# An antibody Fv against nitrogen regulatory protein P-II

The starting design was an antibody Fv lying across two helices and an adjoining loop of nitrogen regulatory protein P-II from Sediminispirochaeta. All structures and binding outcomes here were computed, and none was measured. Numbering is sequential along each chain.

Target: MIEMNIIANQSIEEDIIEVLEARGFRDNFSLFSPLFGRGRHGRREASAIWPEKNVMFYIVMEDDQIDVLVADLKMLKEKFEQEGIRCYVKRDISRLL

Starting design: VH: QVQLVQSGAEVKKPGSSVKVSCKASGGTFRVRRISWVRQAPGQGLEWMGWIYLSSGNANYAQKFQGRVIITADESSNTAYMELNSLKSEDTAVYYCAKIGLHHFLPNYPPTEGNEPIWGQGTMVTVSS VL: DIVLTQTPLSLPVSLGDQASISCRSSQSLDSSNGGNYLHWYLQKPGQSPKLLIYKVSNRYSGVPDRFSGSGSGTDFTLKISRVEAEDLGVYFCSQDGKNFRYTFGAGTKLELK

Folding the sequences together gives this model.
Amino acid sequence: MIEMNIIANQSIEEDIIEVLEARGFRDNFSLFSPLFGRGRHGRREASAIWPEKNVMFYIVMEDDQIDVLVADLKMLKEKFEQEGIRCYVKRDISRLL
Amino acid sequence: QVQLVQSGAEVKKPGSSVKVSCKASGGTFRVRRISWVRQAPGQGLEWMGWIYLSSGNANYAQKFQGRVIITADESSNTAYMELNSLKSEDTAVYYCAKIGLHHFLPNYPPTEGNEPIWGQGTMVTVSS
Amino acid sequence: DIVLTQTPLSLPVSLGDQASISCRSSQSLDSSNGGNYLHWYLQKPGQSPKLLIYKVSNRYSGVPDRFSGSGSGTDFTLKISRVEAEDLGVYFCSQDGKNFRYTFGAGTKLELK
């Protein structure tokens, strides 16, 4: 089993949910929203900036589901050039309960 | 099956406004984003904007910025498009549509929620 | 926003003819994921538009194989190998660039001579 963590700008939360549901992840992810973070922003003059509002998706899945979902997330990242999408995977996990 | 059902035809005077509704109903999946597209008689399609039903966040075509207001009522799964300062050239059929993101992805698994869905259209006539 | 220019605007044909419709975009539609987000619709009188081809060359469910799409960059083509009566109507290209901001071509009317 693997654990996938998707961290993205809150503005694309709904698009990520739509992708997850289309791949069969309707009731088997957790969403942390809003998630406050600090990161690079596109403004040149912004030195005292409000924290970005992000979201995090926590998903446990089988190893064979990752490639298609990552391809979908890459498509979203291409469509939303100014928005950050980061995807982290941890492998070799087990469900104990 | 998911359906998009729009409000009925309207006749308006120049300078007034119109508000068209679009209710998503049926099916086993939730409609999350609604686009508005219009078509004047004998003319092409014009995208006006879209809205997320849950957040109310909207995006507008440049041509309609400042004249169109798109809103949503999540509790009723209904989107609204209001066009202000009507002119005779605003006479058109106004469509709402769900254009599924997943429908355009390669290697897409078959799910019933991913087909494009258009409302029946709402004729708005602006008589001078 | 991206402008799509279709040619011809009117295409008279006889049944059984091959038809070819061009769509040119004001900007490249190439993507790093190996596809272009250019699509083709058919609209018959009194009906909403119906999707025919998505992402340049992929036929939507139930679309006959006589329809084919091709192109890249700024230049795209829809071909109908043998026109049938049910193919008559107005064809639109469309694109959904950044933030799903859609634009449409002006349309090409496929009609009998």
């Amino acid at each position: 089993m693997i654990e996938m963590n998707i961290i993205a700008n809150q503005s694309i939360e709904e698009d990520i949910i739509e992708v997850l549901e289309a791949r069969g992840f309707r009731d088997n992810f957790s969403l942390f929203s809003p998630l406050f973070g600090r990161g690079r922003h596109g403004r040149r003059e912004a030195s005292a900036i409000w924290p970005e509002k992000n979201v995090m998706f926590y998903i446990v899945m089988e190893d064979d589901q990752i490639d298609v979902l990552v391809a979908d997330l890459k498509m979203l990242k291409e469509k939303f050039e100014q928005e950050g999408i980061r995807c982290y995977v941890k492998r070799d996990i087990s469900r104990l309960l | 099956q998911v359906q998009l059902v729009q409000s009925g035809a309207e006749v308006k005077k120049p300078g007034s406004s119109v508000k068209v509704s679009c209710k998503a109903s049926g099916g086993t999946f939730r409609v999350r984003r609604i686009s508005w597209v219009r078509q004047a008689p004998g003319q092409g399609l014009e995208w006006m904007g879209w809205i997320y039903l849950s957040s109310g966040n909207a995006n507008y075509a440049q041509k309609f910025q400042g004249r169109v207001i798109i809103t949503a009522d999540e509790s009723s799964n209904t989107a609204y498009m209001e066009l202000n300062s009507l002119k005779s050239e605003d006479t058109a059929v106004y469509y709402c549509a769900k254009i599924g993101l997943h429908h355009f992805l390669p290697n897409y698994p078959p799910t019933e929620g991913n087909e494009p869905i258009w409302g029946q259209g709402t004729m708005v006539t602006v008589s001078s | 926003d991206i402008v799509l220019t279709q040619t011809p605007l009117s295409l008279p044909v006889s049944l059984g003819d091959q038809a070819s419709i061009s769509c040119r975009s004001s900007q490249s539609l190439d993507s790093s994921n190996g596809g272009n987000y250019l699509h083709w619709y058919l609209q018959k009188p009194g009906q909403s538009p119906k999707l025919l081809i998505y992402k340049v060359s992929n036929r939507y469910s139930g679309v006959p194989d006589r329809f084919s799409g091709s192109g890249s960059g700024t230049d795209f083509t829809l071909k109908i190998s043998r026109v049938e009566a049910e193919d008559l109507g107005v064809y639109f290209c469309s694109q959904d660039g950044k933030n799903f901001r859609y634009t449409f071509g002006a349309g090409t009317k496929l009609e009998l001579k």

VH Arg32 and Arg33 formed salt bridges with the target's acidic helix, at Glu14, Asp15, Glu18 and Glu21. CDR-H3 spanned both helices, while VL gathered around target Lys79 and the following loop.

## Contacts along both helices

The first design had phenylalanine in place of VH Leu105, leucine in place of VL Ser31 and tyrosine in place of VL Asn99. Leu105 had rested against target Asp72 and Met75, Ser31 had grazed Glu78, and Asn99 had met Lys79 and Phe80. The binder was predicted to grip far less firmly than the start. No reliable pose emerged; three bulkier side chains may have crowded the interface.

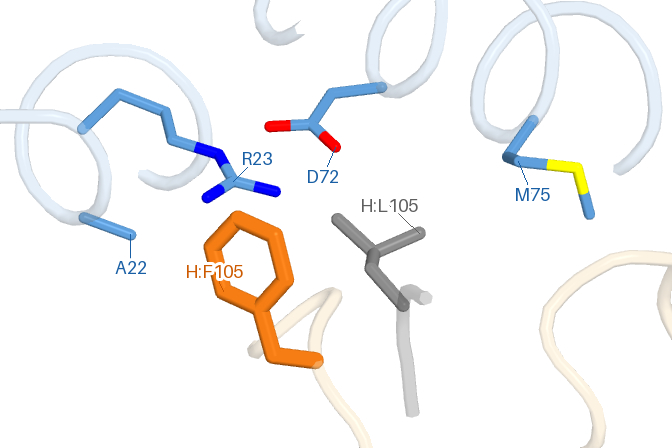
Phenylalanine in place of VH Leu105 near target Asp72 and Met75, with the old side chain gray, the new orange and target residues blue. Only one of the repeated predictions is pictured each time, with dashes for its possible hydrogen bonds; the text follows the consensus of the predictions, so the two can differ.

Next came histidine in place of VH Arg33, which paired with target Asp15 and Glu18, and phenylalanine in place of VH Tyr108, which lay against Ala22 and Arg23. Aspartates replaced VL Ser31 and Gly97, which brushed Glu78 and Lys79 respectively. Predicted binding suffered badly. The complex could not be placed confidently, but removing positive charge and adding negative charge plausibly suited this acidic surface poorly.

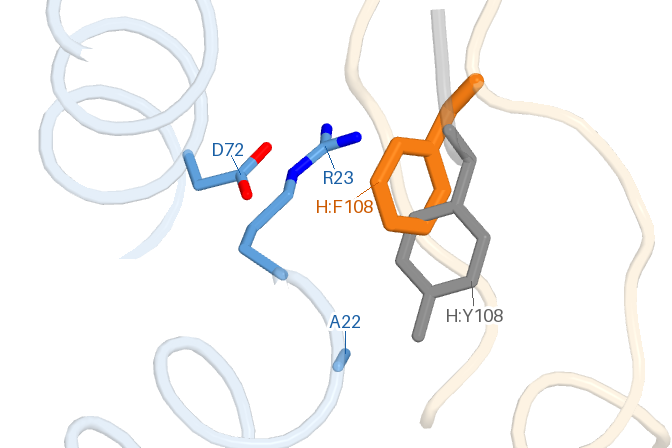
Phenylalanine in place of VH Tyr108, overlaid on the earlier pose beside target Ala22 and Arg23.

Another design put alanine in place of VH Arg32, the partner of target Glu14 and Glu21. Isoleucine replaced VH Asn107 and asparagine VL Ser31, both marginal contacts. The combination was computed to be strongly destabilizing for binding. Without a dependable pose the cause stayed uncertain, though alanine could form neither salt bridge.

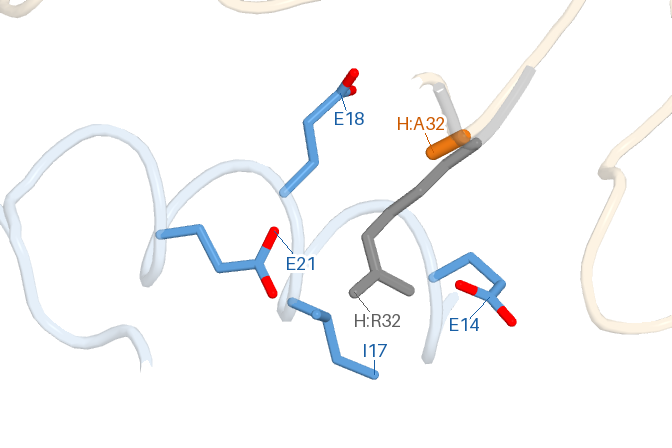
Alanine in place of VH Arg32, overlaid on the earlier pose with target Glu14, Ile17, Glu18 and Glu21.

## Around target Lys79 and Phe80

Serine in place of VL Asn99 altered a residue that lay against target Phe80 and shared a backbone hydrogen bond with Lys79. This variant was predicted to bind about as strongly as the start, which was retained. Both contacts survived, and VH Pro106 gained one with Met75. The asparagine side chain was apparently dispensable.

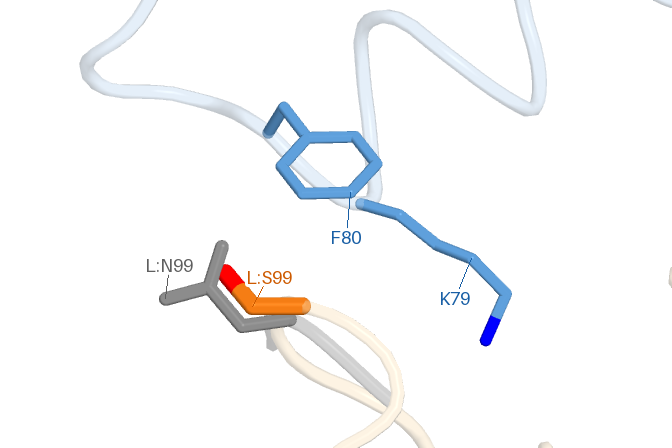
Serine in place of VL Asn99 beside target Lys79 and Phe80.

Methionine in place of VH Tyr52 was combined with proline in place of VH Leu105 and asparagine in place of VL Asp96. The originals had, respectively, hydrogen-bonded to target Asp15, contacted Asp72 and Met75, and formed a salt bridge with Lys79. The modelled result was a large loss of binding. No pose was trustworthy; forfeited polar contacts or a proline-constrained loop could have been responsible.

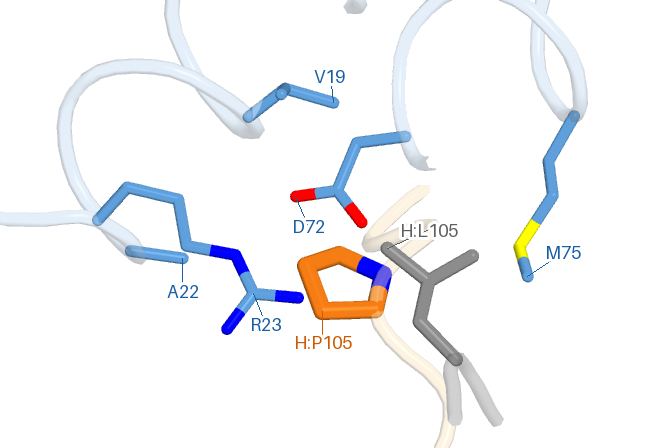
Proline in place of VH Leu105 near target Asp72 and Met75.

The next design carried phenylalanine in place of VH Leu101, which touched both helices, with arginine in place of VL Tyr37 and glutamine in place of VL Asp96, both neighbors of target Lys79. Recognition was expected to deteriorate sharply. The pose was unresolved, but adding a cation beside Lys79 while removing its acidic partner was probably unfavorable.

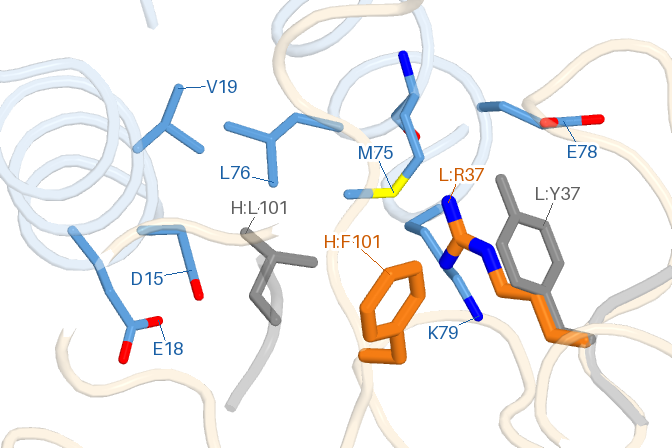
Arginine in place of VL Tyr37 and phenylalanine in place of VH Leu101, overlaid on the earlier pose near target Val19, Met75 and Lys79.

Arginine in place of VL Asn99 revisited the contact with target Lys79 and Phe80. It yielded a binder predicted to grip more firmly, which became the best design so far. Arginine kept both contacts and added a salt bridge to Glu83, beyond the reach of asparagine or serine. That bridge was the likely source of the gain.

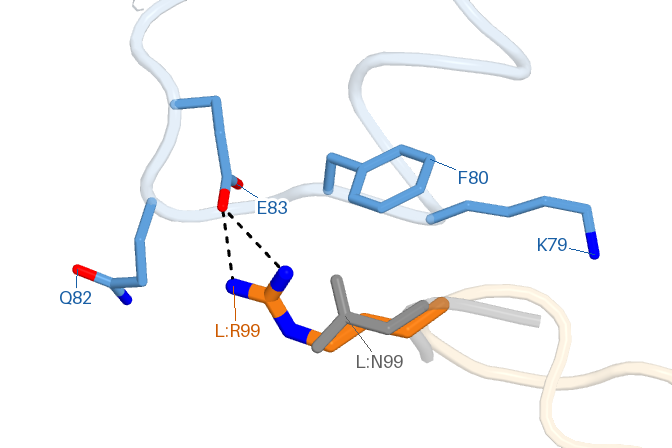
Arginine in place of VL Asn99 with target Lys79, Phe80 and Glu83.

## The acidic helix and the VL contacts

With Arg99 retained, asparagine was put in place of VH Arg32, and aspartates in place of VH Ser54 and VL Phe100. Arg32 had paired with target Glu14 and Glu21, Ser54 had hydrogen-bonded to Glu14, and Phe100 had nestled against Leu76, Lys79 and Phe80. Computed binding suffered. The pose shifted: Asn32 hydrogen-bonded to Glu13, Asp54 bonded to Gln10 and Ser33 but sat near Glu13's like charge, and Asp100 made little contact. The new bonds apparently could not replace the lost salt bridges and packing.

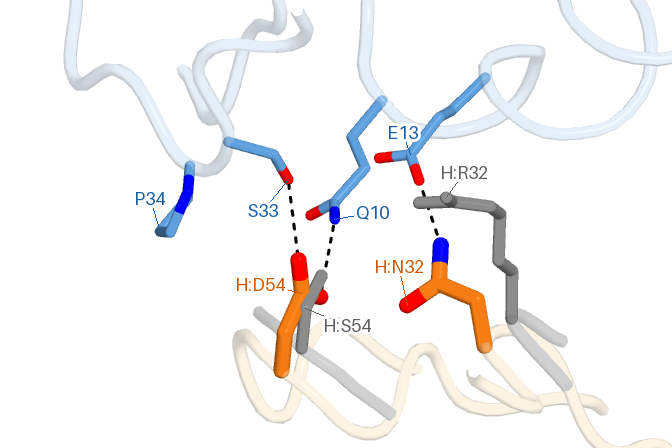
Asparagine in place of VH Arg32 and aspartate in place of VH Ser54, with the old binder overlaid on the new pose near target Gln10, Glu13 and Ser33.

Threonine in place of VH Ser54, at target Glu14, came with three VL mutations: arginine in place of Ser31, near Glu78; phenylalanine in place of Tyr37, against Met75 and Lys79; and lysine in place of Gly97, whose backbone bonded to Lys79. The set was predicted to be roughly neutral for binding and was not kept. Thr54 preserved its hydrogen bond and Arg31 reached Met75, while Phe37 lost Met75 and Lys97 lost the backbone bond. Gains and losses seemingly cancelled.

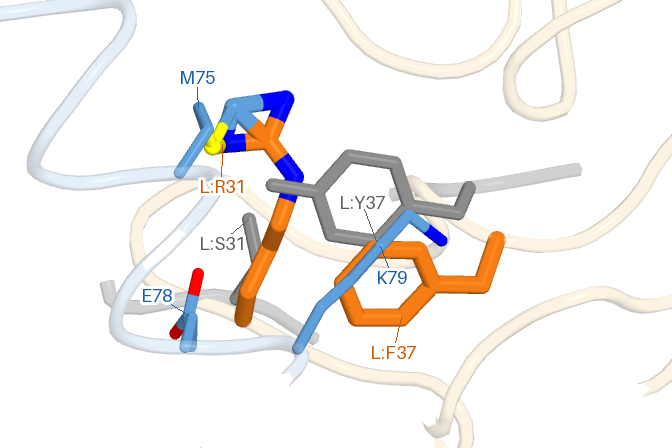
Phenylalanine in place of VL Tyr37 and arginine in place of VL Ser31, with target Met75, Glu78 and Lys79.

Phenylalanine in place of VH Leu101, against target Glu18 and Val19, returned alongside three VL mutations. Threonine replaced Ser31 near Glu78, leucine replaced Asp96 at Lys79, and tyrosine replaced Phe100 against Leu76, Lys79 and Phe80. The variant was predicted to bind less strongly than the best design so far. Phe101 traded Val19 for Ala22, and Leu96 kept a backbone bond to Lys79. Tyr100 lost Leu76 and VH Arg33 lost its bridge to Asp15, either of which might have contributed.

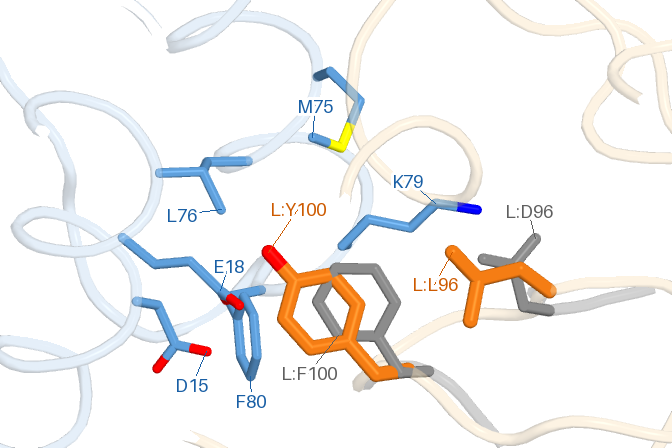
Tyrosine in place of VL Phe100 and leucine in place of VL Asp96, near target Leu76, Lys79 and Phe80.

Leucine in place of VH Ser54 and valine in place of VH Pro106 changed residues hydrogen-bonded to target Glu14 and Arg23, while isoleucine in place of VL Phe100 altered the packing against Phe80. The computed result was a large loss relative to the best design so far. No credible pose remained; losing the serine hydroxyl or the aromatic ring may have mattered.

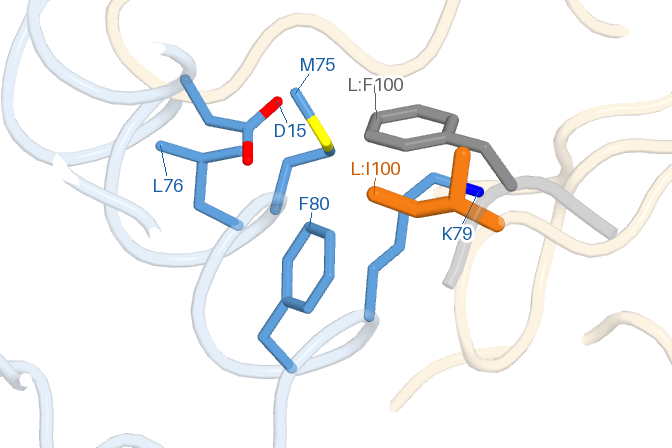
Isoleucine in place of VL Phe100, overlaid on the earlier pose with target Leu76, Lys79 and Phe80.

## CDR-H2 and CDR-H3

Histidine in place of VH Tyr52, which contacted target Glu14 and Asp15, was joined by lysine in place of VH Asn57, which had no steady contact, and glutamine in place of VL Ser32, backbone-bonded to Glu78. Recognition was expected to improve, and all three were carried forward. His52 and Gln32 kept those hydrogen bonds and Lys57 reached Ser11, although VH Arg32 lost its Glu14 bridge. Added positive charge near the acidic helix may have helped, but no mutation was isolated.

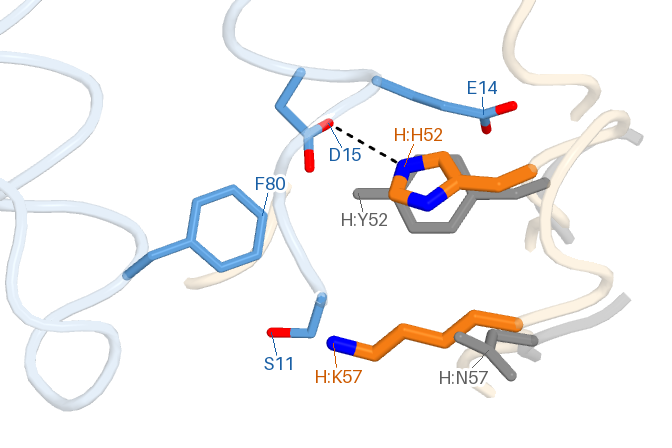
Histidine in place of VH Tyr52 and lysine in place of VH Asn57, with target Ser11, Glu14 and Asp15.

Four VH mutations followed: isoleucine in place of Leu101, against target Glu18; leucine in place of Tyr108, now only grazing Arg23; and asparagine and aspartate in place of Ile99 and Gly113, neither in steady contact. The binder was predicted to grip more firmly and became the best design so far. Ile101 added Ala22, Leu108 settled against Ala22 and Arg23, VH Phe29 met Glu21, and VH Arg32 regained Glu14. Closer aliphatic packing around the small Ala22 was a plausible explanation.

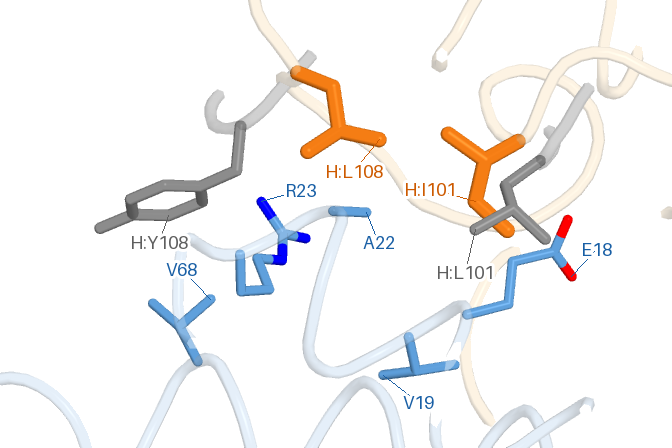
Isoleucine in place of VH Leu101 and leucine in place of VH Tyr108, near target Glu18, Ala22 and Arg23.

On that VH, leucine was put in place of His52, methionine in place of Ile101, tryptophan in place of Phe104 and tyrosine in place of Pro106. The originals had contacted target Asp15, Ala22, Leu76 and Arg23, respectively, among others. Predicted binding suffered heavily. Leu52 lost the Asp15 hydrogen bond, Met101 and Tyr106 made no steady contact, and Trp104 exchanged Met75 and Leu76 for Val19. The larger residues probably unseated CDR-H3.

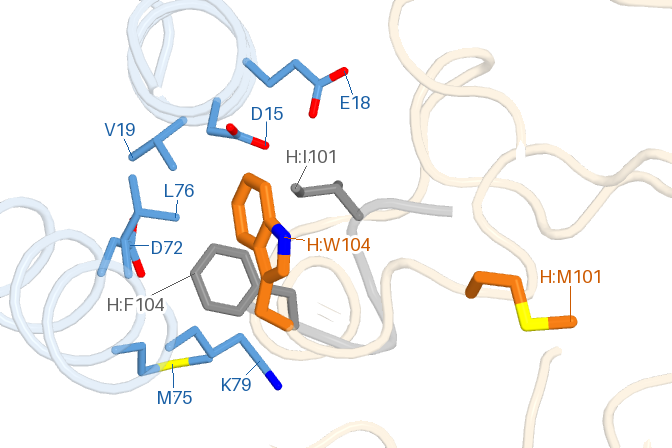
Tryptophan in place of VH Phe104 and methionine in place of VH Ile101, near target Val19, Met75 and Leu76.

Another VH design had tyrosine in place of Phe29, against target Glu21 and Arg26; isoleucine in place of Leu53, without steady contact; and lysine in place of Leu105, against Val19 and Asp72. It was computed to be strongly destabilizing for binding. The pose moved, Tyr29 disengaged, Lys105 turned to Glu18, and VH Arg32 traded Glu14 and Glu21 for Glu18. A charge beside hydrophobic Val19 may have prompted the shift.

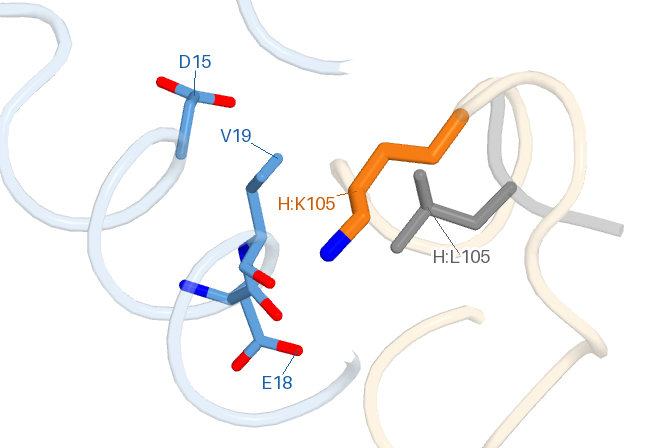
Lysine in place of VH Leu105, with the old binder overlaid on the new pose near target Glu18 and Val19.

## The whole interface

The best design overall combined VH His52, Lys57, Asn99, Ile101, Leu108 and Asp113 with VL Gln32 and Arg99. It was predicted to bind far better than the start, with a moderately confident interface.

Final design: VH: QVQLVQSGAEVKKPGSSVKVSCKASGGTFRVRRISWVRQAPGQGLEWMGWIHLSSGKANYAQKFQGRVIITADESSNTAYMELNSLKSEDTAVYYCAKNGIHHFLPNLPPTEDNEPIWGQGTMVTVSS VL: DIVLTQTPLSLPVSLGDQASISCRSSQSLDSQNGGNYLHWYLQKPGQSPKLLIYKVSNRYSGVPDRFSGSGSGTDFTLKISRVEAEDLGVYFCSQDGKRFRYTFGAGTKLELK

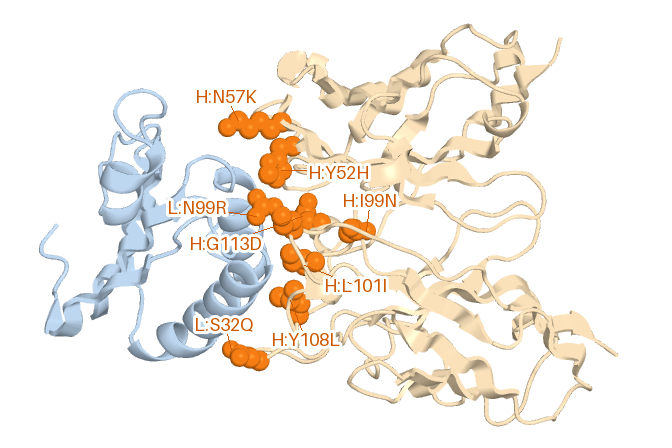
The final complex, with the target pale blue, the binder pale orange and side chains that differ from the start as orange spheres.

The predictions favored arginines facing the target's acids: VH 32 at Glu14 and Glu21, VH 33 at Asp15 and Glu18, and VL 99 at Glu83. Only the last was supported by an isolated mutation. They also favored hydrogen-bonding side chains at VH 52 and 54, aliphatic residues at VH 101, 105 and 108 around Val19 and Ala22, and phenylalanines at VH 104 and VL 100 against Leu76 and Lys79, with VL Asp96 countering that lysine's charge. Combinations that removed these salt-bridging residues, put acids near the target's acids, or added bulk or charge to the hydrophobic CDR-H3 contacts were the ones to avoid.